Substitutions in a minibinder against a DUF2867 domain-containing protein

The target is a DUF2867 domain-containing protein from an Acidimicrobiia bacterium.

Target sequence: MRIDEFLPESDATHSYEIRIEAPPTAVRRALLEVNLADDLVVRTLLRLRGLPRRATTWAGLEQLGFIRLANEPDELLLGIIGRFWTLTGHLVAVDADGFREHKDPGYAKAAWNFTILPDGNGTRLGTETRVLCSDEASRVRFRRYWKVVGPFSGLIRKRILRQATKGLDR

Starting minibinder sequence: ERVAEAELDEDGKITLYVYEDEDDDDPEQVYEFDLEKGVNRYMLFQEDDKVRIIALNEEDEDKPKIYSIDVDLKKKTYKIKER

The predicted pose of the binder on its target:
Amino acid sequence: MRIDEFLPESDATHSYEIRIEAPPTAVRRALLEVNLADDLVVRTLLRLRGLPRRATTWAGLEQLGFIRLANEPDELLLGIIGRFWTLTGHLVAVDADGFREHKDPGYAKAAWNFTILPDGNGTRLGTETRVLCSDEASRVRFRRYWKVVGPFSGLIRKRILRQATKGLDR
Amino acid sequence: ERVAEAELDEDGKITLYVYEDEDDDDPEQVYEFDLEKGVNRYMLFQEDDKVRIIALNEEDEDKPKIYSIDVDLKKKTYKIKER
């Protein structure tokens, strides 16, 4: 997976996976069409985090500084660089090459994927988040943030995957 | 400069500890927020002297309760809202 190319090592990771009774192409299409605001809990949490209303689609997230690192048939991969433990996030506006090359102290890089893999007549739809901090001071601040936010991040991921499942209406 | 960290107990009380410096052993400010029994998760964000805590009660998985606590560490004031 391309996530191994962009962040092979990490300070923290979280993953979740479901099986869906639909072909991988249909599941991928439904995932790409997800609107995060359709889940009230996800919408509220994103707004409390300080994200604007347009941060509800993949395109909207990219306009806010999420970086499309890969868009393969079997993997959608986003990157983000910031100080996630802060209120404003301090996101760094770069492209995929900038994501690879960013080494400034005081930041964390996150890679967030969705994997769409065939499983018999169905699909395994998974998601993984990896985070790598630039230095020990940032890692200390991140560990305090991640200890608390990790479970919330899992909640958002589960609800996103459920939203994709609902989008499989025929 | 100020560093904030929090704890959550079994009764849904969040305690916020504020230190003047990362190296200090004794907090300069302590806040106690009695939300409700069933609050089981929170996030803490800090920018300078502004802190936001987002807390979640998931006893009803379909309709979880979300609380926001905004603290001004300079003014020593706070607001709690259920969202």
């Amino acid at each position: 997976m391309r996530i191994d190319e962009f962040l092979p090592e990490s300070d923290a990771t979280h993953s979740y996976e479901i099986r869906i009774e639909a072909p991988p192409t249909a599941v991928r299409r439904a995932l790409l069409e997800v609107n995060l605001a359709d889940d009230l809990v996800v919408r509220t949490l994103l707004r409390l985090r300080g994200l604007p209303r347009r941060a509800t689609t993949w395109a909207g997230l990219e306009q806010l500084g999420f970086i499309r690192l890969a868009n393969e048939p079997d993997e959608l991969l986003l990157g983000i660089i910031g100080r996630f433990w802060t209120l404003t996030g301090h996101l760094v506006a770069v492209d995929a090459d900038g994501f690879r090359e960013h080494k400034d102290p005081g930041y964390a890089k996150a890679a967030w994927n969705f994997t769409i893999l065939p499983d018999g007549n169905g699909t395994r739809l998974g998601t993984e988040t990896r985070v790598l901090c630039s230095d020990e001071a940032s890692r200390v601040r991140f560990r305090r943030y991640w200890k608390v936010v990790g479970p919330f991040s899992g909640l958002i991921r589960k609800r996103i995957l459920r939203q994709a499942t609902k989008g499989l209406d025929r | 400069e100020r560093v904030a960290e929090a704890e959550l107990d079994e009764d849904g009380k969040i305690t916020l500890y504020v230190y003047e410096d990362e190296d200090d052993d004794d907090p300069e400010q302590v806040y106690e927020f009695d939300l409700e029994k069933g609050v089981n998760r929170y996030m803490l964000f800090q920018e300078d002297d502004k802190v936001r805590i987002i807390a979640l009660n998931e006893e009803d998985e379909d309709k979880p309760k979300i609380y926001s606590i905004d603290v001004d560490l300079k003014k020593k004031t706070y607001k709690i809202k259920e969202r």

All structures and binding changes described here were predicted by computer, and none was measured in the lab.

The first variant combined M43K and L56D. The binder's Met43 had packed against the target's Val149 and Phe152, and its Leu56 against the same phenylalanine. This variant was predicted to bind far worse than the starting design, which was kept. No reliable complex emerged, probably because two charges had been placed against a nonpolar patch.

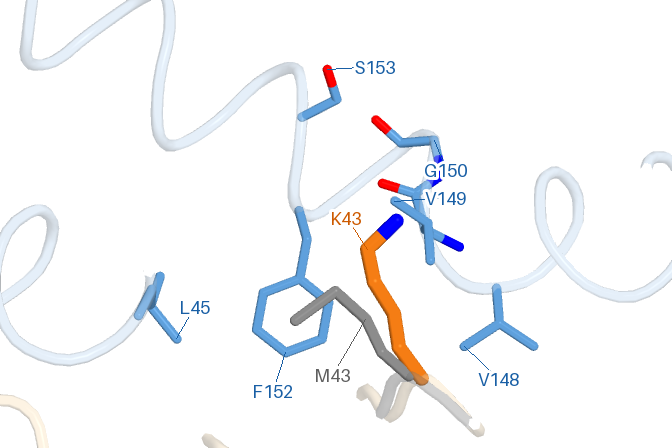
M43K, with the variant laid onto the earlier design's pose near the target's Val149 and Phe152, showing the old side chain in gray, the new one in orange and target residues in blue. Throughout, dashed lines are the polar contacts of just the one model drawn; the text counts only contacts that most of the models share.

V3L and P64K came next. The binder's Val3 had only grazed the target's Arg144, while Pro64 rested on the target's Val41. The pair ranked far worse, and the binder's placement became uncertain. Lysine may suit that nonpolar contact poorly, although the leucine's share is unknown.

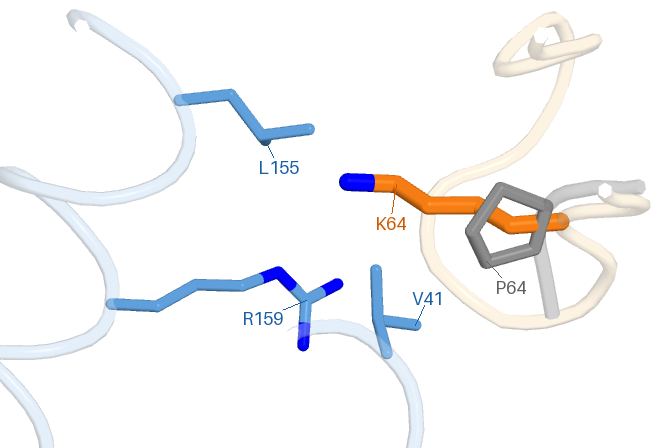
P64K near the target's Val41, Leu155 and Arg159.

Another variant joined V3F, at that same light contact, to R52D. The binder's Arg52 had lain against the target's Leu48 and hydrogen-bonded to its backbone. The substitutions were predicted to impair binding severely, leaving no dependable model of the complex. Aspartate is short and cannot donate arginine's hydrogen bond, which may explain part of the loss.

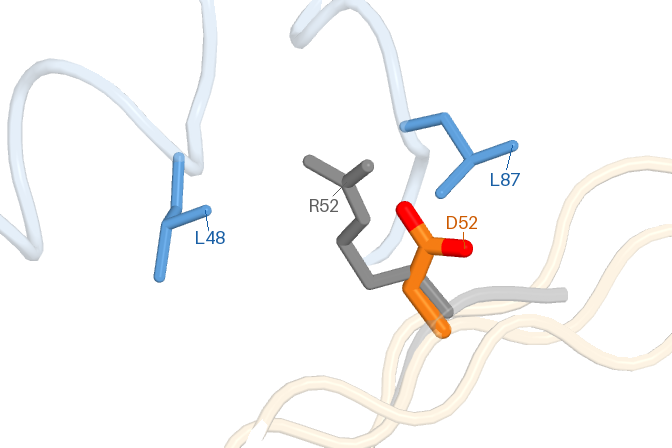
R52D near the target's Leu48 and Leu87.

F45Y and I54G altered two hydrophobic binder residues. Phe45 had sat among the target's Arg49, Thr86, Leu87 and Tyr145, and Ile54 against its Leu48. The variant ranked much worse and had no trustworthy pose. Glycine removes a packing side chain and tends to destabilize a strand, so the tyrosine need not have been responsible.

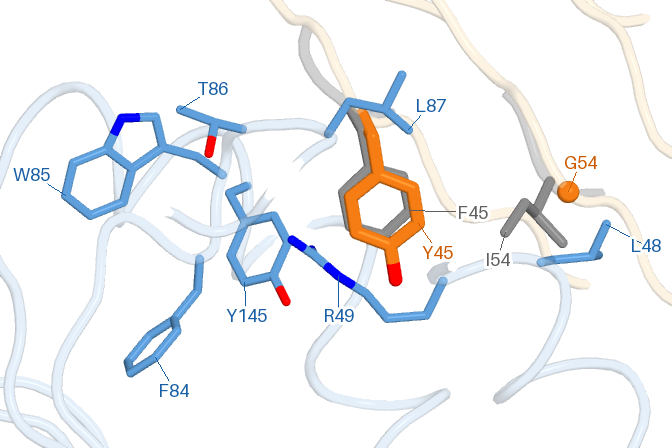
F45Y and I54G near the target's Leu48, Arg49, Thr86, Leu87 and Tyr145.

F45V changed the same phenylalanine, together with R83K, where the binder's arginine had leaned on the target's Leu48. Predicted binding was worse. Val45 kept all of the phenylalanine's partners and added the target's Trp85, while Lys83 touched the target's Thr44 as well as Leu48. These contacts did not explain the decline, though valine may have filled the site less well.

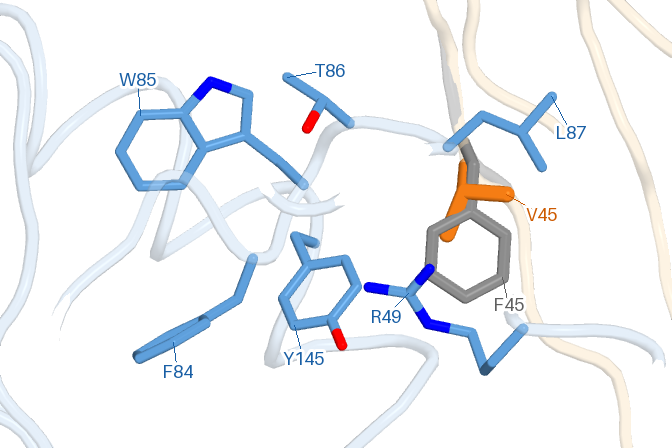
F45V among the target's Arg49, Trp85, Thr86, Leu87 and Tyr145.

R52M and L56K replaced the binder's arginine on the target's Leu48 and its leucine on the target's Phe152. Together they were predicted to be very harmful, and no convincing complex formed in the model. Methionine cannot supply arginine's hydrogen bond, and lysine brings charge to an aromatic, nonpolar surface. Either could have mattered.

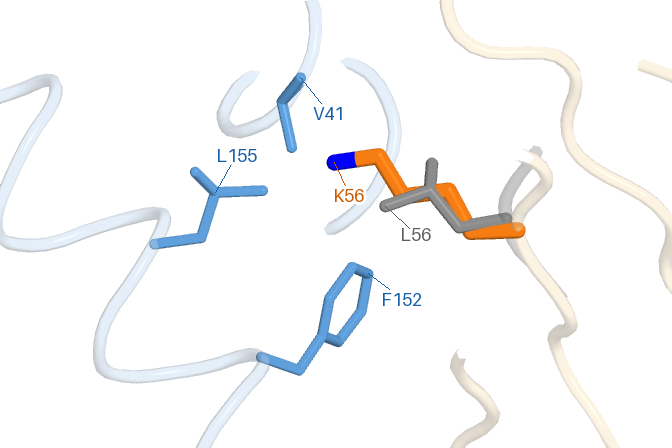
L56K near the target's Val41, Phe152 and Leu155.

E22K was paired with R83T. The binder's Glu22 had formed a salt bridge with the target's Arg141, and Arg83 had contacted the target's Leu48. The variant ranked worse. Lys22 found no lasting partner, and Thr83 touched the target's Thr44 in place of Leu48. Both the charge reversal and the shorter reach at position 83 were plausible costs.

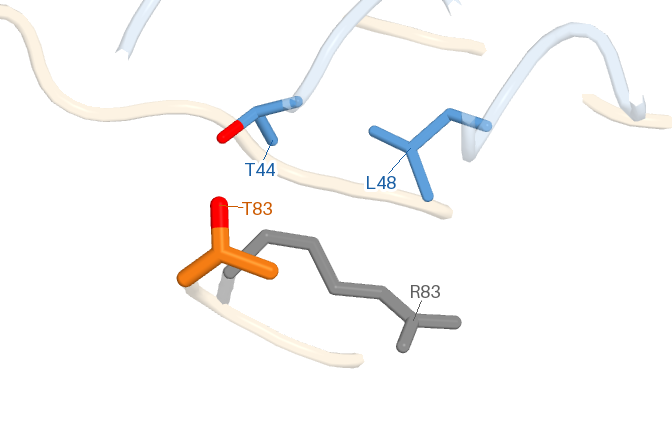
R83T near the target's Thr44 and Leu48.

E22H and Q46D involved that salt-bridging glutamate and the binder's Gln46, whose backbone had hydrogen-bonded to the backbone of the target's Trp85. This pair was predicted to be about harmless, but with no gain, the starting design remained the best design so far. Asp46 kept the backbone bond, which needs no particular side chain. His22 merely brushed the target's Arg144, but the binder's Glu1 took up the bridge to Arg141, perhaps compensating.

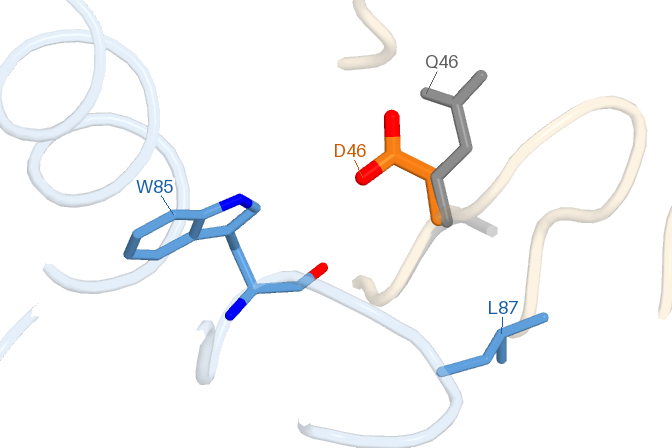
Q46D near the target's Trp85 and Leu87.

E47W was combined with R52E, at the arginine bonded to the target's Leu48. The binder's Glu47 had packed against the target's Leu87, Thr88 and His90, hydrogen-bonding to the backbone of the first two and the side chains of the last two. The variant was predicted to bind far worse, and its pose was unreliable. Tryptophan is ill suited to replacing a carboxylate in that network, and glutamate at 52 cannot donate arginine's bond.

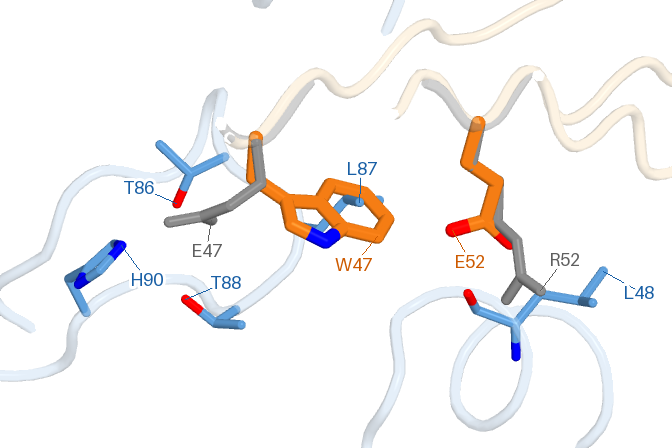
E47W and R52E, with the variant laid onto the earlier design's pose near the target's Leu48, Leu87, Thr88 and His90.

F45W and P64V changed the binder's phenylalanine beside the target's Tyr145 and its proline on the target's Val41. They were predicted to impair binding. Val64 preserved the proline's contact, and Trp45 added packing on the target's Trp85 and a hydrogen bond to the backbone of its Phe84. However, the binder's Gln46 lost its backbone bond to Trp85, and its Arg41 stopped packing on the target's Pro151. The larger ring may have displaced the strand.

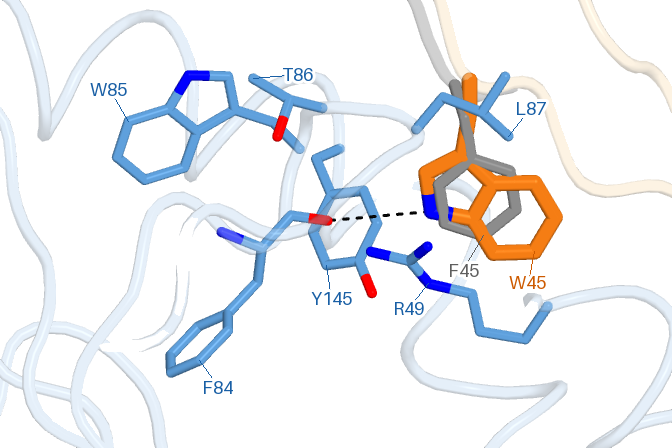
F45W near the target's Phe84, Trp85, Leu87 and Tyr145.

R41A and Y42F changed neighbors on that strand. The binder's Arg41 had packed on the target's Pro151 and Phe152 and hydrogen-bonded to the proline's backbone, while Tyr42 lay on the target's Val148. The variant ranked better and became the best design so far, carrying both substitutions forward. Ala41 and Phe42 retained the packing without the hydrogen bond. Elsewhere, the binder's Glu58 and Glu61 gained salt bridges to the target's Arg159 and Arg162, respectively. Trimming polar groups may have let the binder settle more favorably, though neither substitution was tried alone.

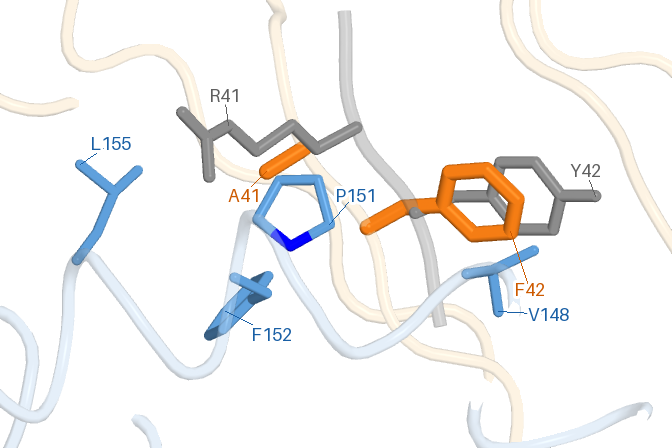
R41A and Y42F near the target's Val148, Pro151 and Phe152.

On this new background came E5I and L73I. The binder's Glu5 had formed a salt bridge with the target's Arg144, whereas Leu73 had no consistent contact. The pair was predicted to be harmful and was dropped. Ile5 packed against Arg144 but could not pair with its charge, and Ile73 made no lasting contact. The bridges from the binder's Glu58 and Glu61 also vanished, so lost charge pairing was a likely cause.

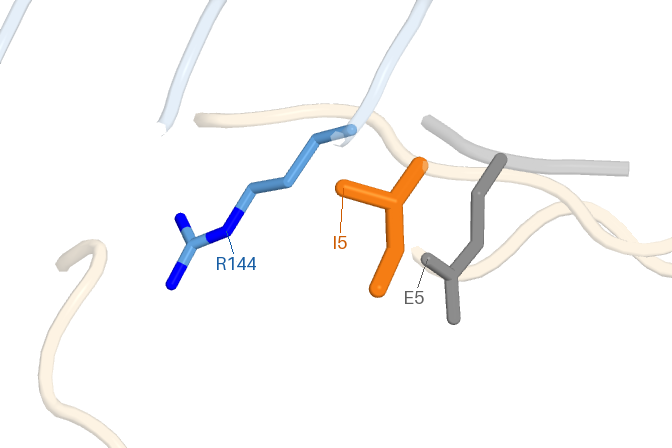
E5I beside the target's Arg144.

E58Y and R83H followed. The binder's Glu58 had packed on the target's Leu155 and Arg159, forming a salt bridge with the latter, and Arg83 had rested on the target's Leu48. The substitutions were predicted to improve binding, and both entered the best design so far. Tyr58 packed on Leu155 and hydrogen-bonded to Arg159. His83 kept Leu48, added the target's Thr44 and hydrogen-bonded to its Arg47. Rings bearing polar groups may suit these mixed surfaces, although the two contributions could not be separated.

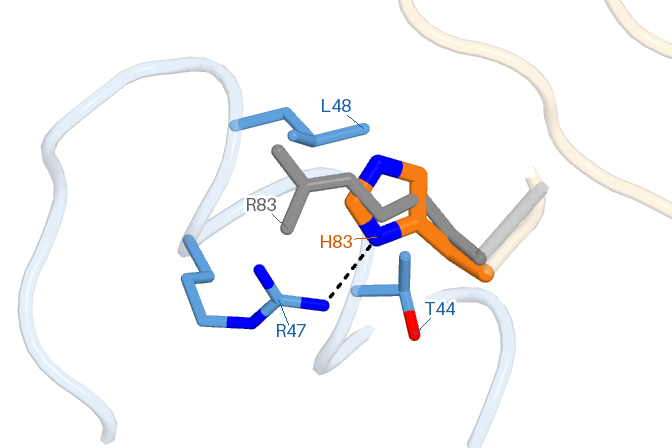
R83H near the target's Thr44, Arg47 and Leu48.

E1L and E47H each replaced a binder glutamate. Glu1 had bridged to the target's Arg141, and Glu47 had hydrogen-bonded to its Leu87, Thr88 and His90. The variant ranked far below the best design so far. Neither new residue held a steady contact, and the binder's Gln46 lost its backbone bond to the target's Trp85. Losing the Glu47 network probably loosened this end of the strand.

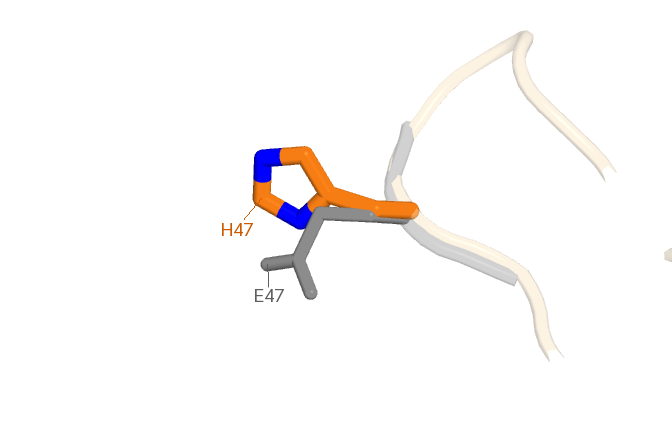
E47H, with the old binder laid onto the new pose and no target residue close enough to be drawn.

V3R and E47A changed the binder's Val3, by then packed on the target's Arg144, and the same hydrogen-bonding Glu47. Much worse binding was predicted. Arg3 had no stable partner, and Ala47 only skimmed the target's Leu87. The binder's Phe45 also lost the target's Thr86 and Tyr145, and its Glu1 lost Arg141. Alanine's inability to form the glutamate's bonds was a likely cause, possibly compounded by repulsion between Arg3 and the target's arginines.

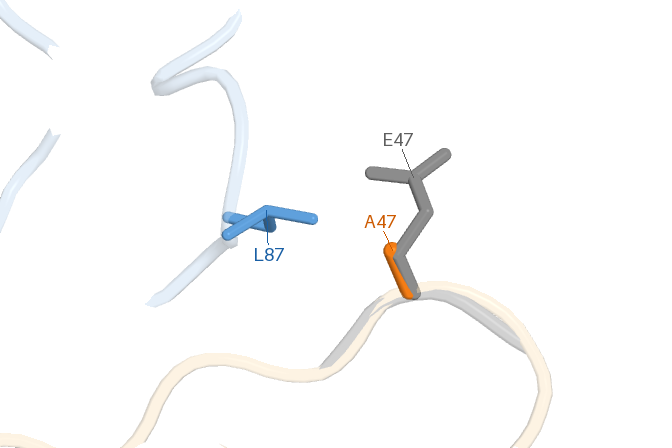
E47A beside the target's Leu87.

D24A was tried with F45M. The binder's Asp24 had no regular target contact, while Phe45 sat among the target's Arg49, Thr86, Leu87 and Tyr145. This variant was predicted to bind better and became the best design so far. Ala24 likewise had no steady partner, whereas Met45 kept the phenylalanine's and added the target's Trp85. The binder's Ala6 and Phe42 gained contacts with the target's Lys147, and its Asn40 with Pro151, although Tyr58 lost its hydrogen bond and Glu1 its salt bridge. Flexible methionine may fit better than a rigid ring or short valine, but an indirect effect of D24A remained possible.

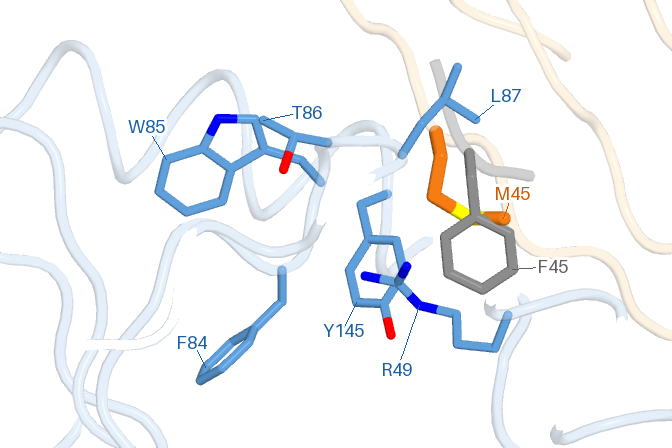
F45M among the target's Arg49, Trp85, Thr86, Leu87 and Tyr145.

E5I was then paired with D34P. The binder's Glu5 had both packed on and formed a salt bridge with the target's Arg144, while Asp34, in a strand, had no persistent contact. The variant ranked worse and was set aside. Ile5 kept only the packing, and the binder's Val3, Ala6 and Asn40 lost their contacts, though Glu61 and Asp62 gained some. The missing bridge may again have mattered, but proline could also have distorted its strand.

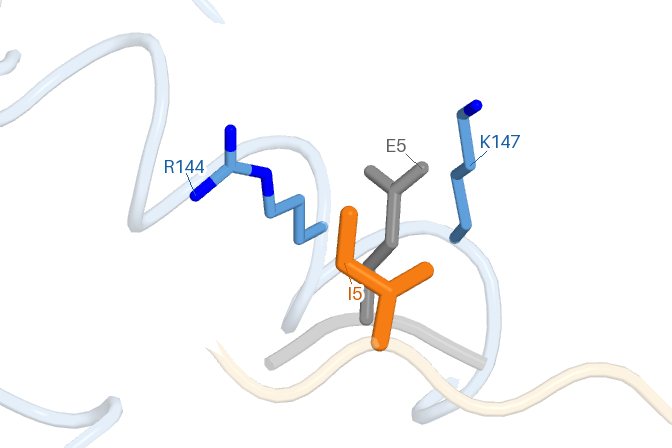
E5I near the target's Arg144 and Lys147.

The best design overall carried D24A, R41A, Y42F, F45M, E58Y and R83H. It ranked far better than the start, and its interface was predicted with confidence.

Final minibinder sequence: ERVAEAELDEDGKITLYVYEDEDADDPEQVYEFDLEKGVNAFMLMQEDDKVRIIALNYEDEDKPKIYSIDVDLKKKTYKIKEH

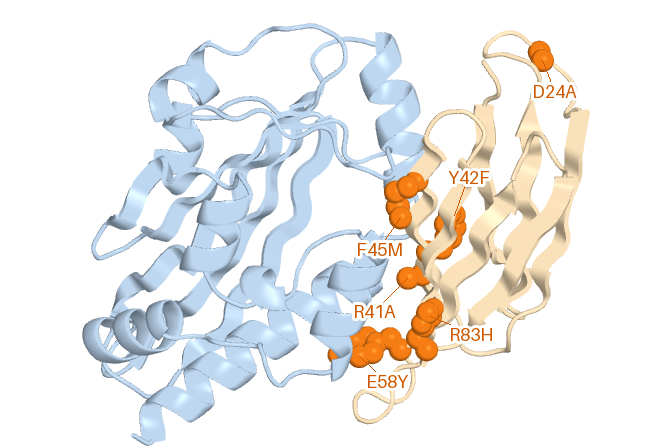
The whole final complex, with the target pale blue, the binder pale orange and the side chains that differ from the start as orange spheres.

For this target, the predictions favor a hydrophobic face held by a few polar anchors, with the caveat that every substitution was tested in a pair. Binder positions 41 to 47 carry much of the interface. They favor small alanine at 41 against the target's Pro151 and Phe152, phenylalanine at 42 against Val148, and methionine at 43 and 45 around Tyr145. Position 46 bonds through its backbone and tolerated aspartate. Glutamate at 47 looks especially important for bonding to the target's Leu87, Thr88 and His90, since every variant replacing it ranked far worse.

Around that strand, the predictions favor nonpolar binder residues at 54, 56, 64 and 66, covering the target's Val41, Leu45, Leu48, Phe152 and Leu155. They also favor arginine at 52 and histidine at 83 beside the target's Leu48, tyrosine at 58 on Leu155, and acidic residues such as Glu5 and Glu22 facing the target's Arg144 and Arg141. They argue against charges at 43, 56 or 64, glycine at 54, valine, tyrosine or tryptophan at 45, positive charge at 3 or 22, and giving up the polar bonds at 5, 47 and 52.